The target is autophagy-related protein: MKSSFKETHAFLKRKSESELIRAQYPDRIPIICERAENSDIAEIDKIKYMVPYDLTVGQFAYVIRKRIKLESQKALFIFIDEILPPAGGLMSAIYAEHRDQDGFLYVKYSGENTFGAA

The starting design is a 72-residue minibinder: NNDEEEEAGGGEWISIRVDNRKFIRYLRRLLRRARRKFRNGEISEEEYRARAQEIRELIELMQRFVAAEAAQ

In silico complex, binder last:
Amino acid sequence: MKSSFKETHAFLKRKSESELIRAQYPDRIPIICERAENSDIAEIDKIKYMVPYDLTVGQFAYVIRKRIKLESQKALFIFIDEILPPAGGLMSAIYAEHRDQDGFLYVKYSGENTFGAA
Amino acid sequence: NNDEEEEAGGGEWISIRVDNRKFIRYLRRLLRRARRKFRNGEISEEEYRARAQEIRELIELMQRFVAAEAAQ
Repeated sequence: MKSSFKETHAFLKRKSESELIRAQYPDRIPIICERAENSDIAEIDKIKYMVPYDLTVGQFAYVIRKRIKLESQKALFIFIDEILPPAGGLMSAIYAEHRDQDGFLYVKYSGENTFGAA
Repeated sequence: NNDEEEEAGGGEWISIRVDNRKFIRYLRRLLRRARRKFRNGEISEEEYRARAQEIRELIELMQRFVAAEAAQ
């Protein structure tokens, strides 16, 4: 029935948690990172991340790739609001623009580019 | 600083920090792989140019981060 962080956790609990982390680690951004619906890529073992303000999308993807032990030949795509952000973009800039009302930035990862790369 | 992860919040949270020099080495490996895939016919010239451009731009950005760290 429930499969995602939002589906399994009440809004007020999610908001409280993000606010607690922001208060304890004011130089960090709270992120929920989950697999997009893609049966060919491994599911990540931990979904809650806090990242420094100067971390790039490319660096975040590098960490996720390592955690799921993705083979070096296989592609990994990071999506926020169904948008594929540039690798040089800062996670902090994306947070400022795309954070959820609960205070988390929601990130999906996939082995496929759903925007039809030719 | 390095790319090690640290558990926090009773083990539910992962605190990320990536070693910029190590990340640059990784990006250089990706660039070499993209070039090899193009030479082997695994990706088109158009796809190779796009990947290579993105990777080179990120290397340049990370090199600026490394330089700023050294200047502190």

All structures and outcomes described here are computed predictions, and none has been tested in an experiment.

Round 1 makes the replacements E5R+I16Y, which sharply lower predicted affinity. The binder's Glu5 forms a salt bridge with target Arg67, whereas Arg5 puts a like charge beside it and pairs with target Asp45 instead. Binder Ile16, on a strand, nestles among target Tyr49, Val51, Leu55, Phe60 and Val63; tyrosine keeps only Leu55 and Val63 of these. Repulsion and a poor pocket fit are both plausible causes.

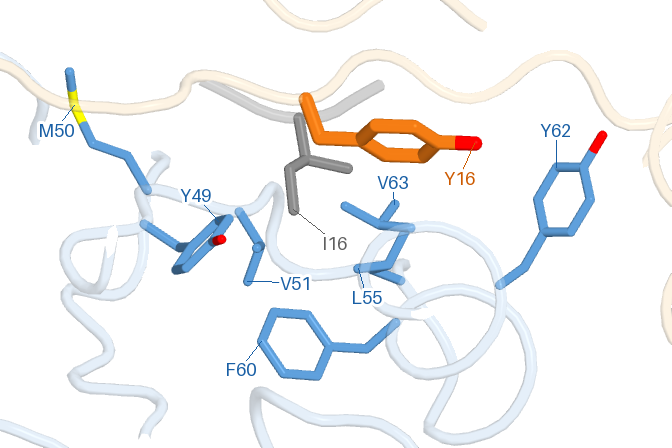
I16Y is shown with the old side chain in gray, the new one in orange and target residues, including Tyr49, Leu55 and Phe60, in blue. In every panel, a dashed line is a polar contact in that particular model; the description keeps to bonds found in a majority of the models.

Round 2 returns to the starting design with V18Y, which, per the predictions, appears to compromise binding severely. In a binder loop, Val18 rests against target Leu55. Tyrosine also reaches target Pro52, Asp54 and Gln59, hydrogen bonding to Asp54, but binder Leu58 leaves target Ala87. The large ring may gain its contacts by unseating other parts of the binder.

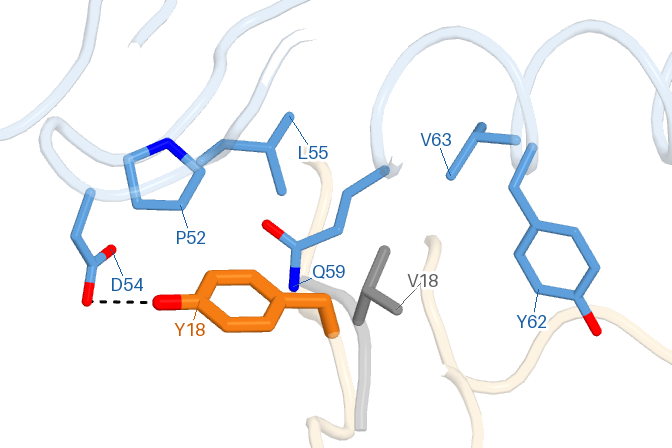
V18Y is shown among target Pro52, Asp54, Leu55 and Gln59.

In round 3, the modelled interaction of the D3P+Y26E variant loses much strength against the starting design. Binder loop position 3 has no lasting contact with either side chain. On the binder's first helix, Glu26 still meets target Tyr62, as Tyr26 does. Trading an aromatic partner for a charge may be costly there, although the proline could also contribute.

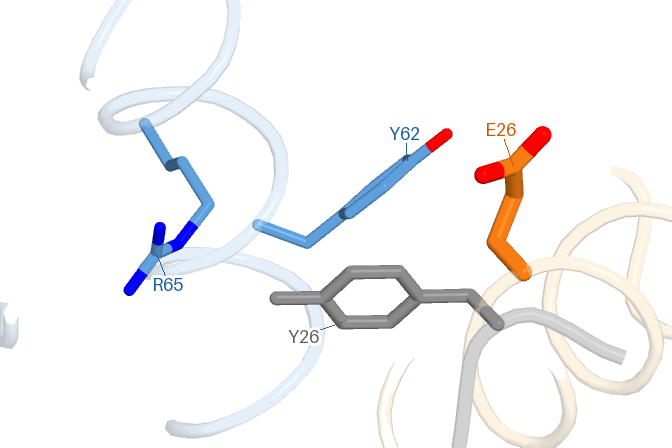
Y26E is shown beside target Tyr62 and Arg65.

Here's what E5A does in round 4: it raises predicted affinity. Alanine gives up the binder strand's salt bridge to target Arg67 and only grazes that residue and Val63. Elsewhere, binder Glu4 settles against target Tyr62, and binder Tyr26 against target Arg65. These shifts may help, but they do not clearly explain the gain. E5A is carried forward as the best design so far.

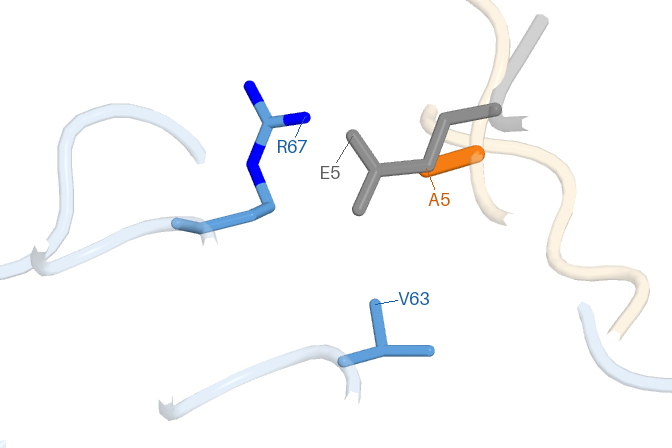
E5A is shown next to target Val63 and Arg67.

Round 5 adds E12G, which appears neutral in the model. In a binder loop, Glu12 pairs with target Lys48 but also lies near target Glu17. Glycine removes both the attraction and the repulsion, which may cancel out, while the backbone hydrogen bond from binder Gly11 moves from target Lys46 to Lys48. The replacement is set aside.

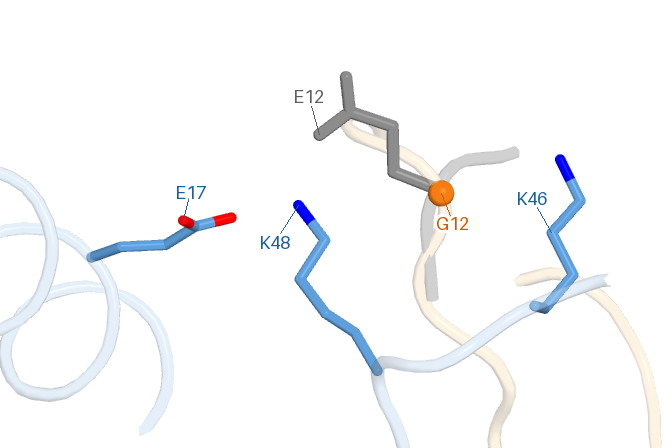
E12G is shown with target Glu17, Lys46 and Lys48.

The K37R+L61P variant of round 6 has a far weaker computed interaction than the best design so far. Binder Lys37 hydrogen bonds to the backbone of target Gln73, and binder Leu61 lies against target Gly88; neither new residue holds a contact. Proline lacks a backbone amide hydrogen, so it may also disrupt the binder's second helix.

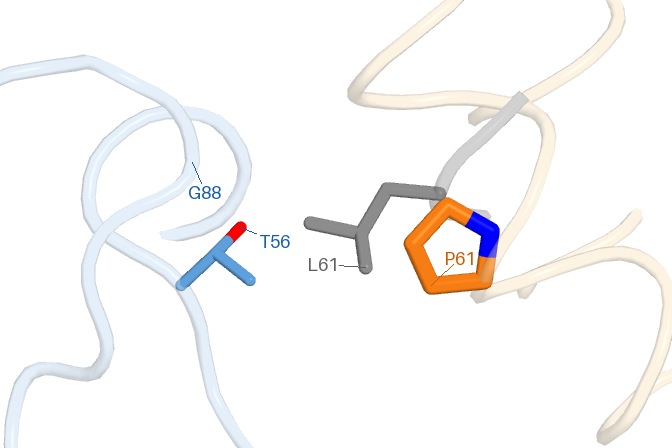
L61P is shown near target Thr56 and Gly88.

Round 7 tries N20D+L58P, and predicted affinity falls steeply. On the binder's first helix, Asp20 keeps the hydrogen bond to target Gln59. On the second, Pro58 loses leucine's contact with target Ala87, and binder Lys37 also releases target Gln73. Proline within a helix is the likelier cause, though the pair does not separate the effects.

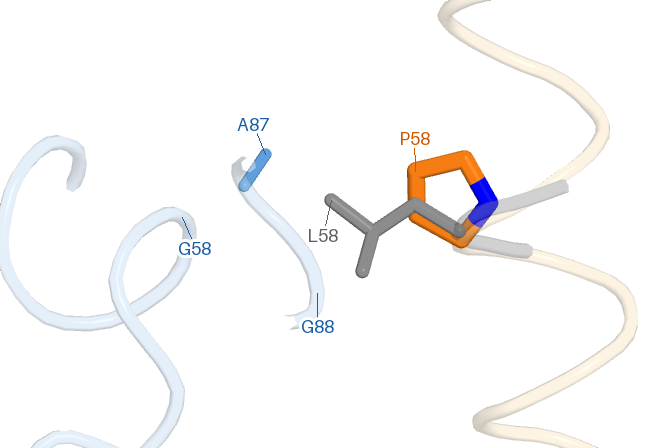
L58P is shown facing target Gly58, Ala87 and Gly88.

Per the predictions, L58A in round 8 appears to compromise binding. Alanine suits a helix, but it does not maintain the contact that binder Leu58 makes with target Ala87. Because this replacement comes alone, it suggests that leucine's nonpolar reach is useful in itself.

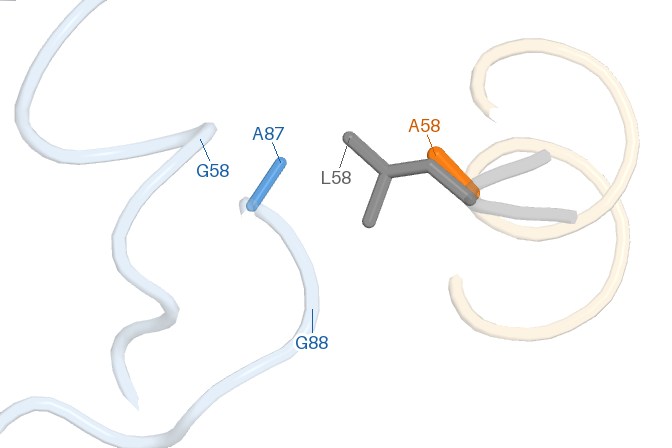
L58A is shown with target Gly58, Ala87 and Gly88.

In round 9, the predicted interaction of F23M+L58Y is much weaker than that of the best design so far. Binder Phe23, on the first helix, lies across target Gly58, Gln59 and Tyr62, while binder Leu58 meets target Ala87. The variant cannot be placed reliably on the target, so its contacts are unknown. Either the lost ring at 23 or the added bulk at 58 could be responsible.

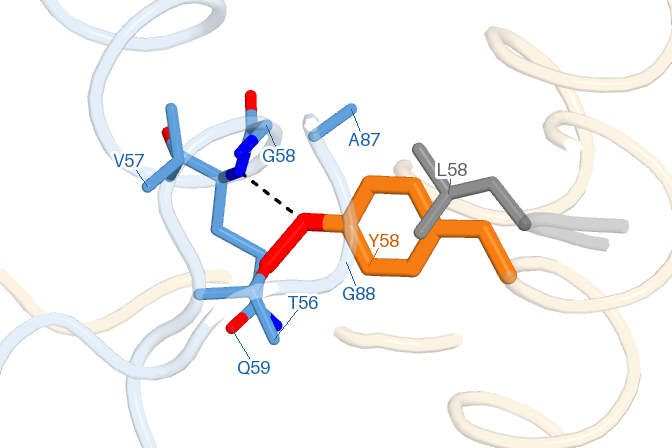
L58Y is shown among target Thr56, Gly58, Gln59 and Ala87.

Here's what V18N does in round 10: it leaves predicted affinity about the same. Binder Val18 now touches target Leu55, Gln59 and Tyr62. Asparagine stays against Leu55 and hydrogen bonds to target Asp54 and Gln59, but binder Glu4 and Tyr26 lose their contacts with target Tyr62 and Arg65, and binder Glu69 nears the like-charged Asp54. Compared with V18Y, this suggests the position tolerates polarity better than bulk. Valine stays.

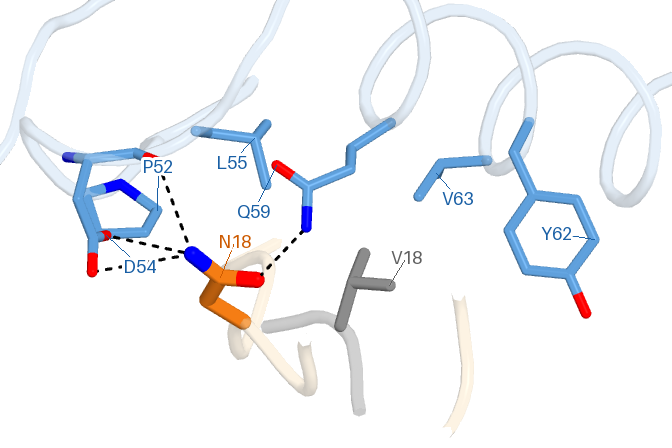
V18N is shown among target Asp54, Leu55, Gln59 and Tyr62.

Round 11 brings E4Q+F23L, which appears to weaken modelled binding greatly. Binder Glu4, in a loop, forms a salt bridge with target Lys66 that neutral glutamine cannot make. Leucine at binder position 23 remains hydrophobic but offers no flat ring to target Gly58, Gln59 and Tyr62. Without a trustworthy bound structure for the variant, both explanations remain tentative.

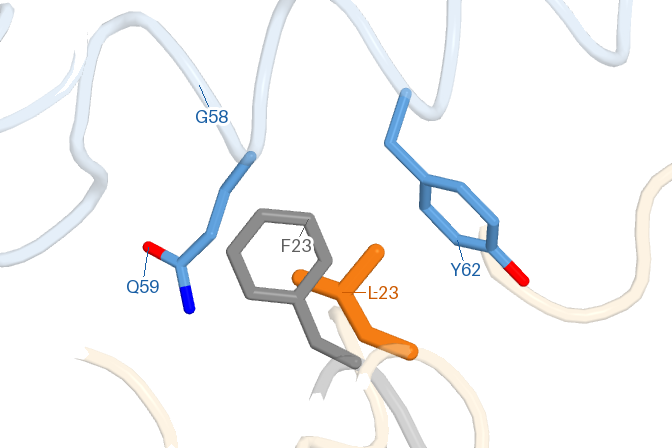
F23L is shown against target Gly58, Gln59 and Tyr62.

The computed interaction of E7D+F23P, in round 12, falls far below that of the best design so far. Binder Glu7, on a strand, only brushes target Lys46, so it seems to have little to lose. Proline removes the binder's Phe23 ring and may distort its helix, but the variant's placement is too uncertain to confirm this.

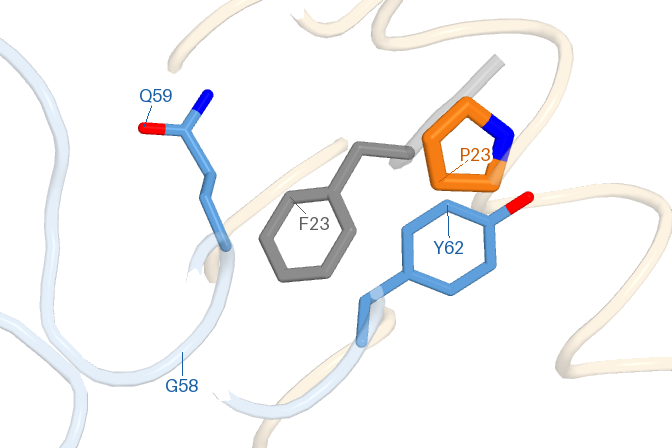
F23P is shown beside target Gly58, Gln59 and Tyr62.

Round 13 makes E4P+E12G, which keeps predicted affinity roughly unchanged. Binder Pro4 touches target Lys66 but gives up the salt bridge to it and the contact with target Tyr62, while binder Gly12 behaves as before. Since E12G alone is neutral, the Glu4 salt bridge looks dispensable, which points toward F23L as the trouble in round 11. The E5A design stays.

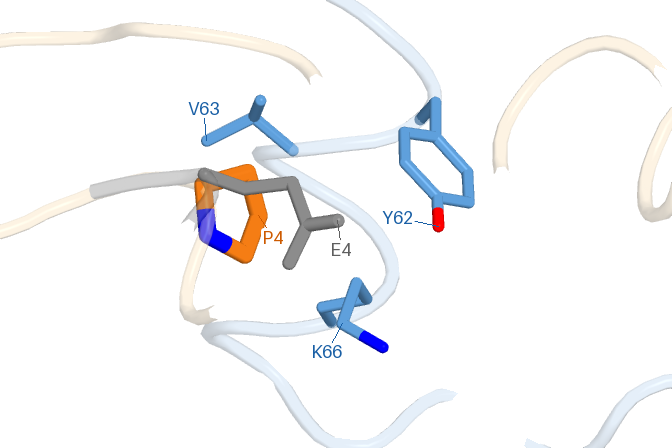
E4P is shown near target Tyr62, Val63 and Lys66.

Per the model, G11L+M62F in round 14 appears to reduce binding. In the binder's loop, Leu11 preserves the backbone hydrogen bond to target Lys46. On its second helix, Met62 touches target Gln59, and phenylalanine adds target Thr56. The contacts do not explain the decline, and either replacement could cause it.

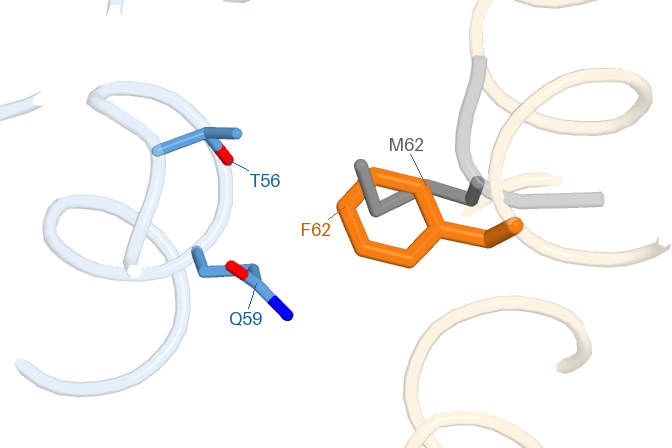
M62F is shown with target Thr56 and Gln59.

In round 15, the I14L+M62R variant loses a great deal of predicted strength against the best design so far. Binder Leu14 retains isoleucine's strand contacts, and binder Arg62 gains a salt bridge to target Asp54 and a hydrogen bond to target Gln59. However, binder Ile16, Asn20 and Lys37 lose their respective contacts with target Phe60, Gln59 and Gln73. The local gains may come at the expense of the wider fit.

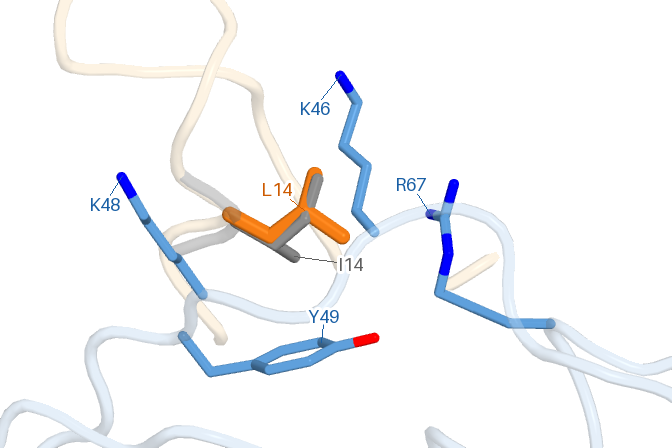
I14L is shown among target Lys46, Lys48, Tyr49 and Arg67.

Here's what E12D+I14Y does in round 16: it holds predicted affinity about level. Binder Asp12 keeps glutamate's mix of attraction and repulsion. Binder Tyr14 preserves the backbone pairing with target Lys48 and Met50 and adds hydrogen bonds to target Asp45 and Arg67. Binder Glu7 gains a salt bridge to target Lys46, but binder Ile16 slips off target Phe60, perhaps offsetting these gains. Neither replacement is kept.

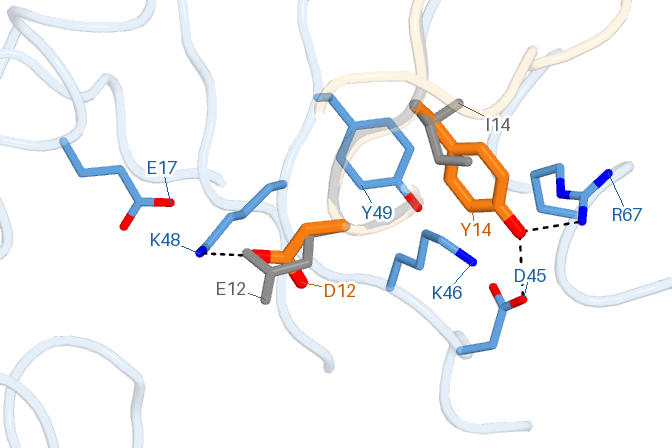
E12D+I14Y is shown with target Glu17, Asp45, Lys48, Tyr49 and Arg67.

Round 17 tries E12G+M62H, which appears to boost binding in the predictions. Binder His62 keeps methionine's contact with target Gln59, and it also rests against and hydrogen bonds to target Thr56. Binder Gly12 again makes little contact. As E12G alone is neutral, the compact polar ring of histidine is the likely source of the gain, though it may depend on the glycine. Both replacements are kept.

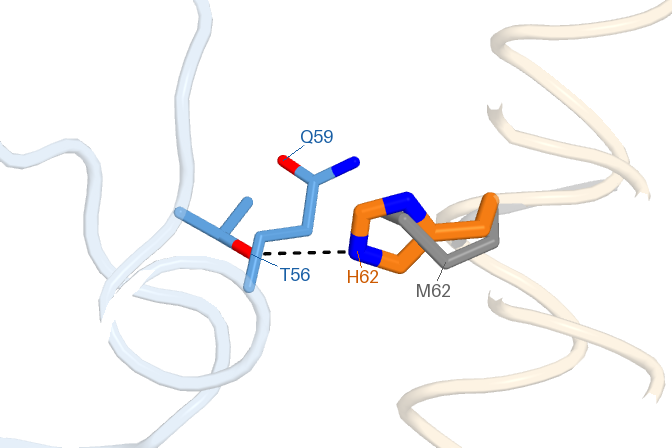
M62H is shown beside target Thr56 and Gln59.

The best design overall carries E5A+E12G+M62H, has a confidently modelled interface and is predicted to bind better than the start: NNDEAEEAGGGGWISIRVDNRKFIRYLRRLLRRARRKFRNGEISEEEYRARAQEIRELIELHQRFVAAEAAQ

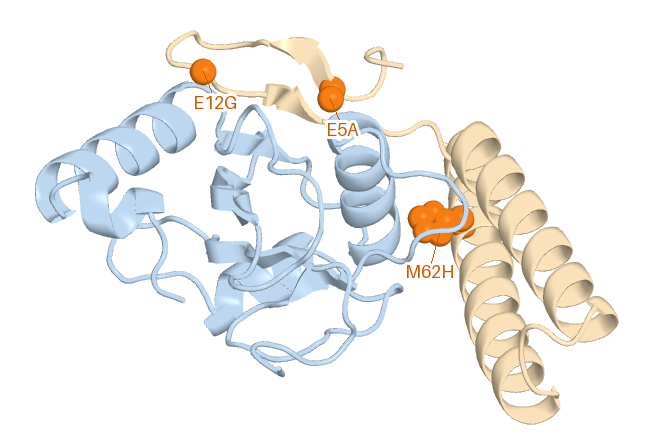
The final complex is shown with the target in pale blue, the binder in pale orange and the side chains changed by E5A+E12G+M62H as orange spheres.

Against this target, the predictions favor a binder strand that pairs with the backbone of target Lys48 and Met50 and fills the neighbouring hydrophobic sites. Binder Trp13, never varied here, sits among target Ile21, Pro30 and Phe104, while binder Ile16 lies among target Val51, Leu55, Phe60 and Val63. Between them, position 14 takes isoleucine or, alongside E12D, tyrosine.

On the binder's helices, the predictions favor phenylalanine at 23, leucine at 58 and 61, and histidine at 62 beside target Thr56, although only Leu58 is supported by a replacement made alone. Elsewhere on the binder, alanine is preferred to glutamate at 5, position 18 accepts valine or asparagine, and the charges at 4 and 12 seem optional.

The predictions argue against tyrosine at binder position 18 and alanine at 58. On the less direct evidence of paired replacements, they also disfavor prolines in the helices, loss of the Phe23 ring, tyrosine at 16, and arginine at 5 or 62. A new contact is best judged together with whatever it displaces across the rest of the interface.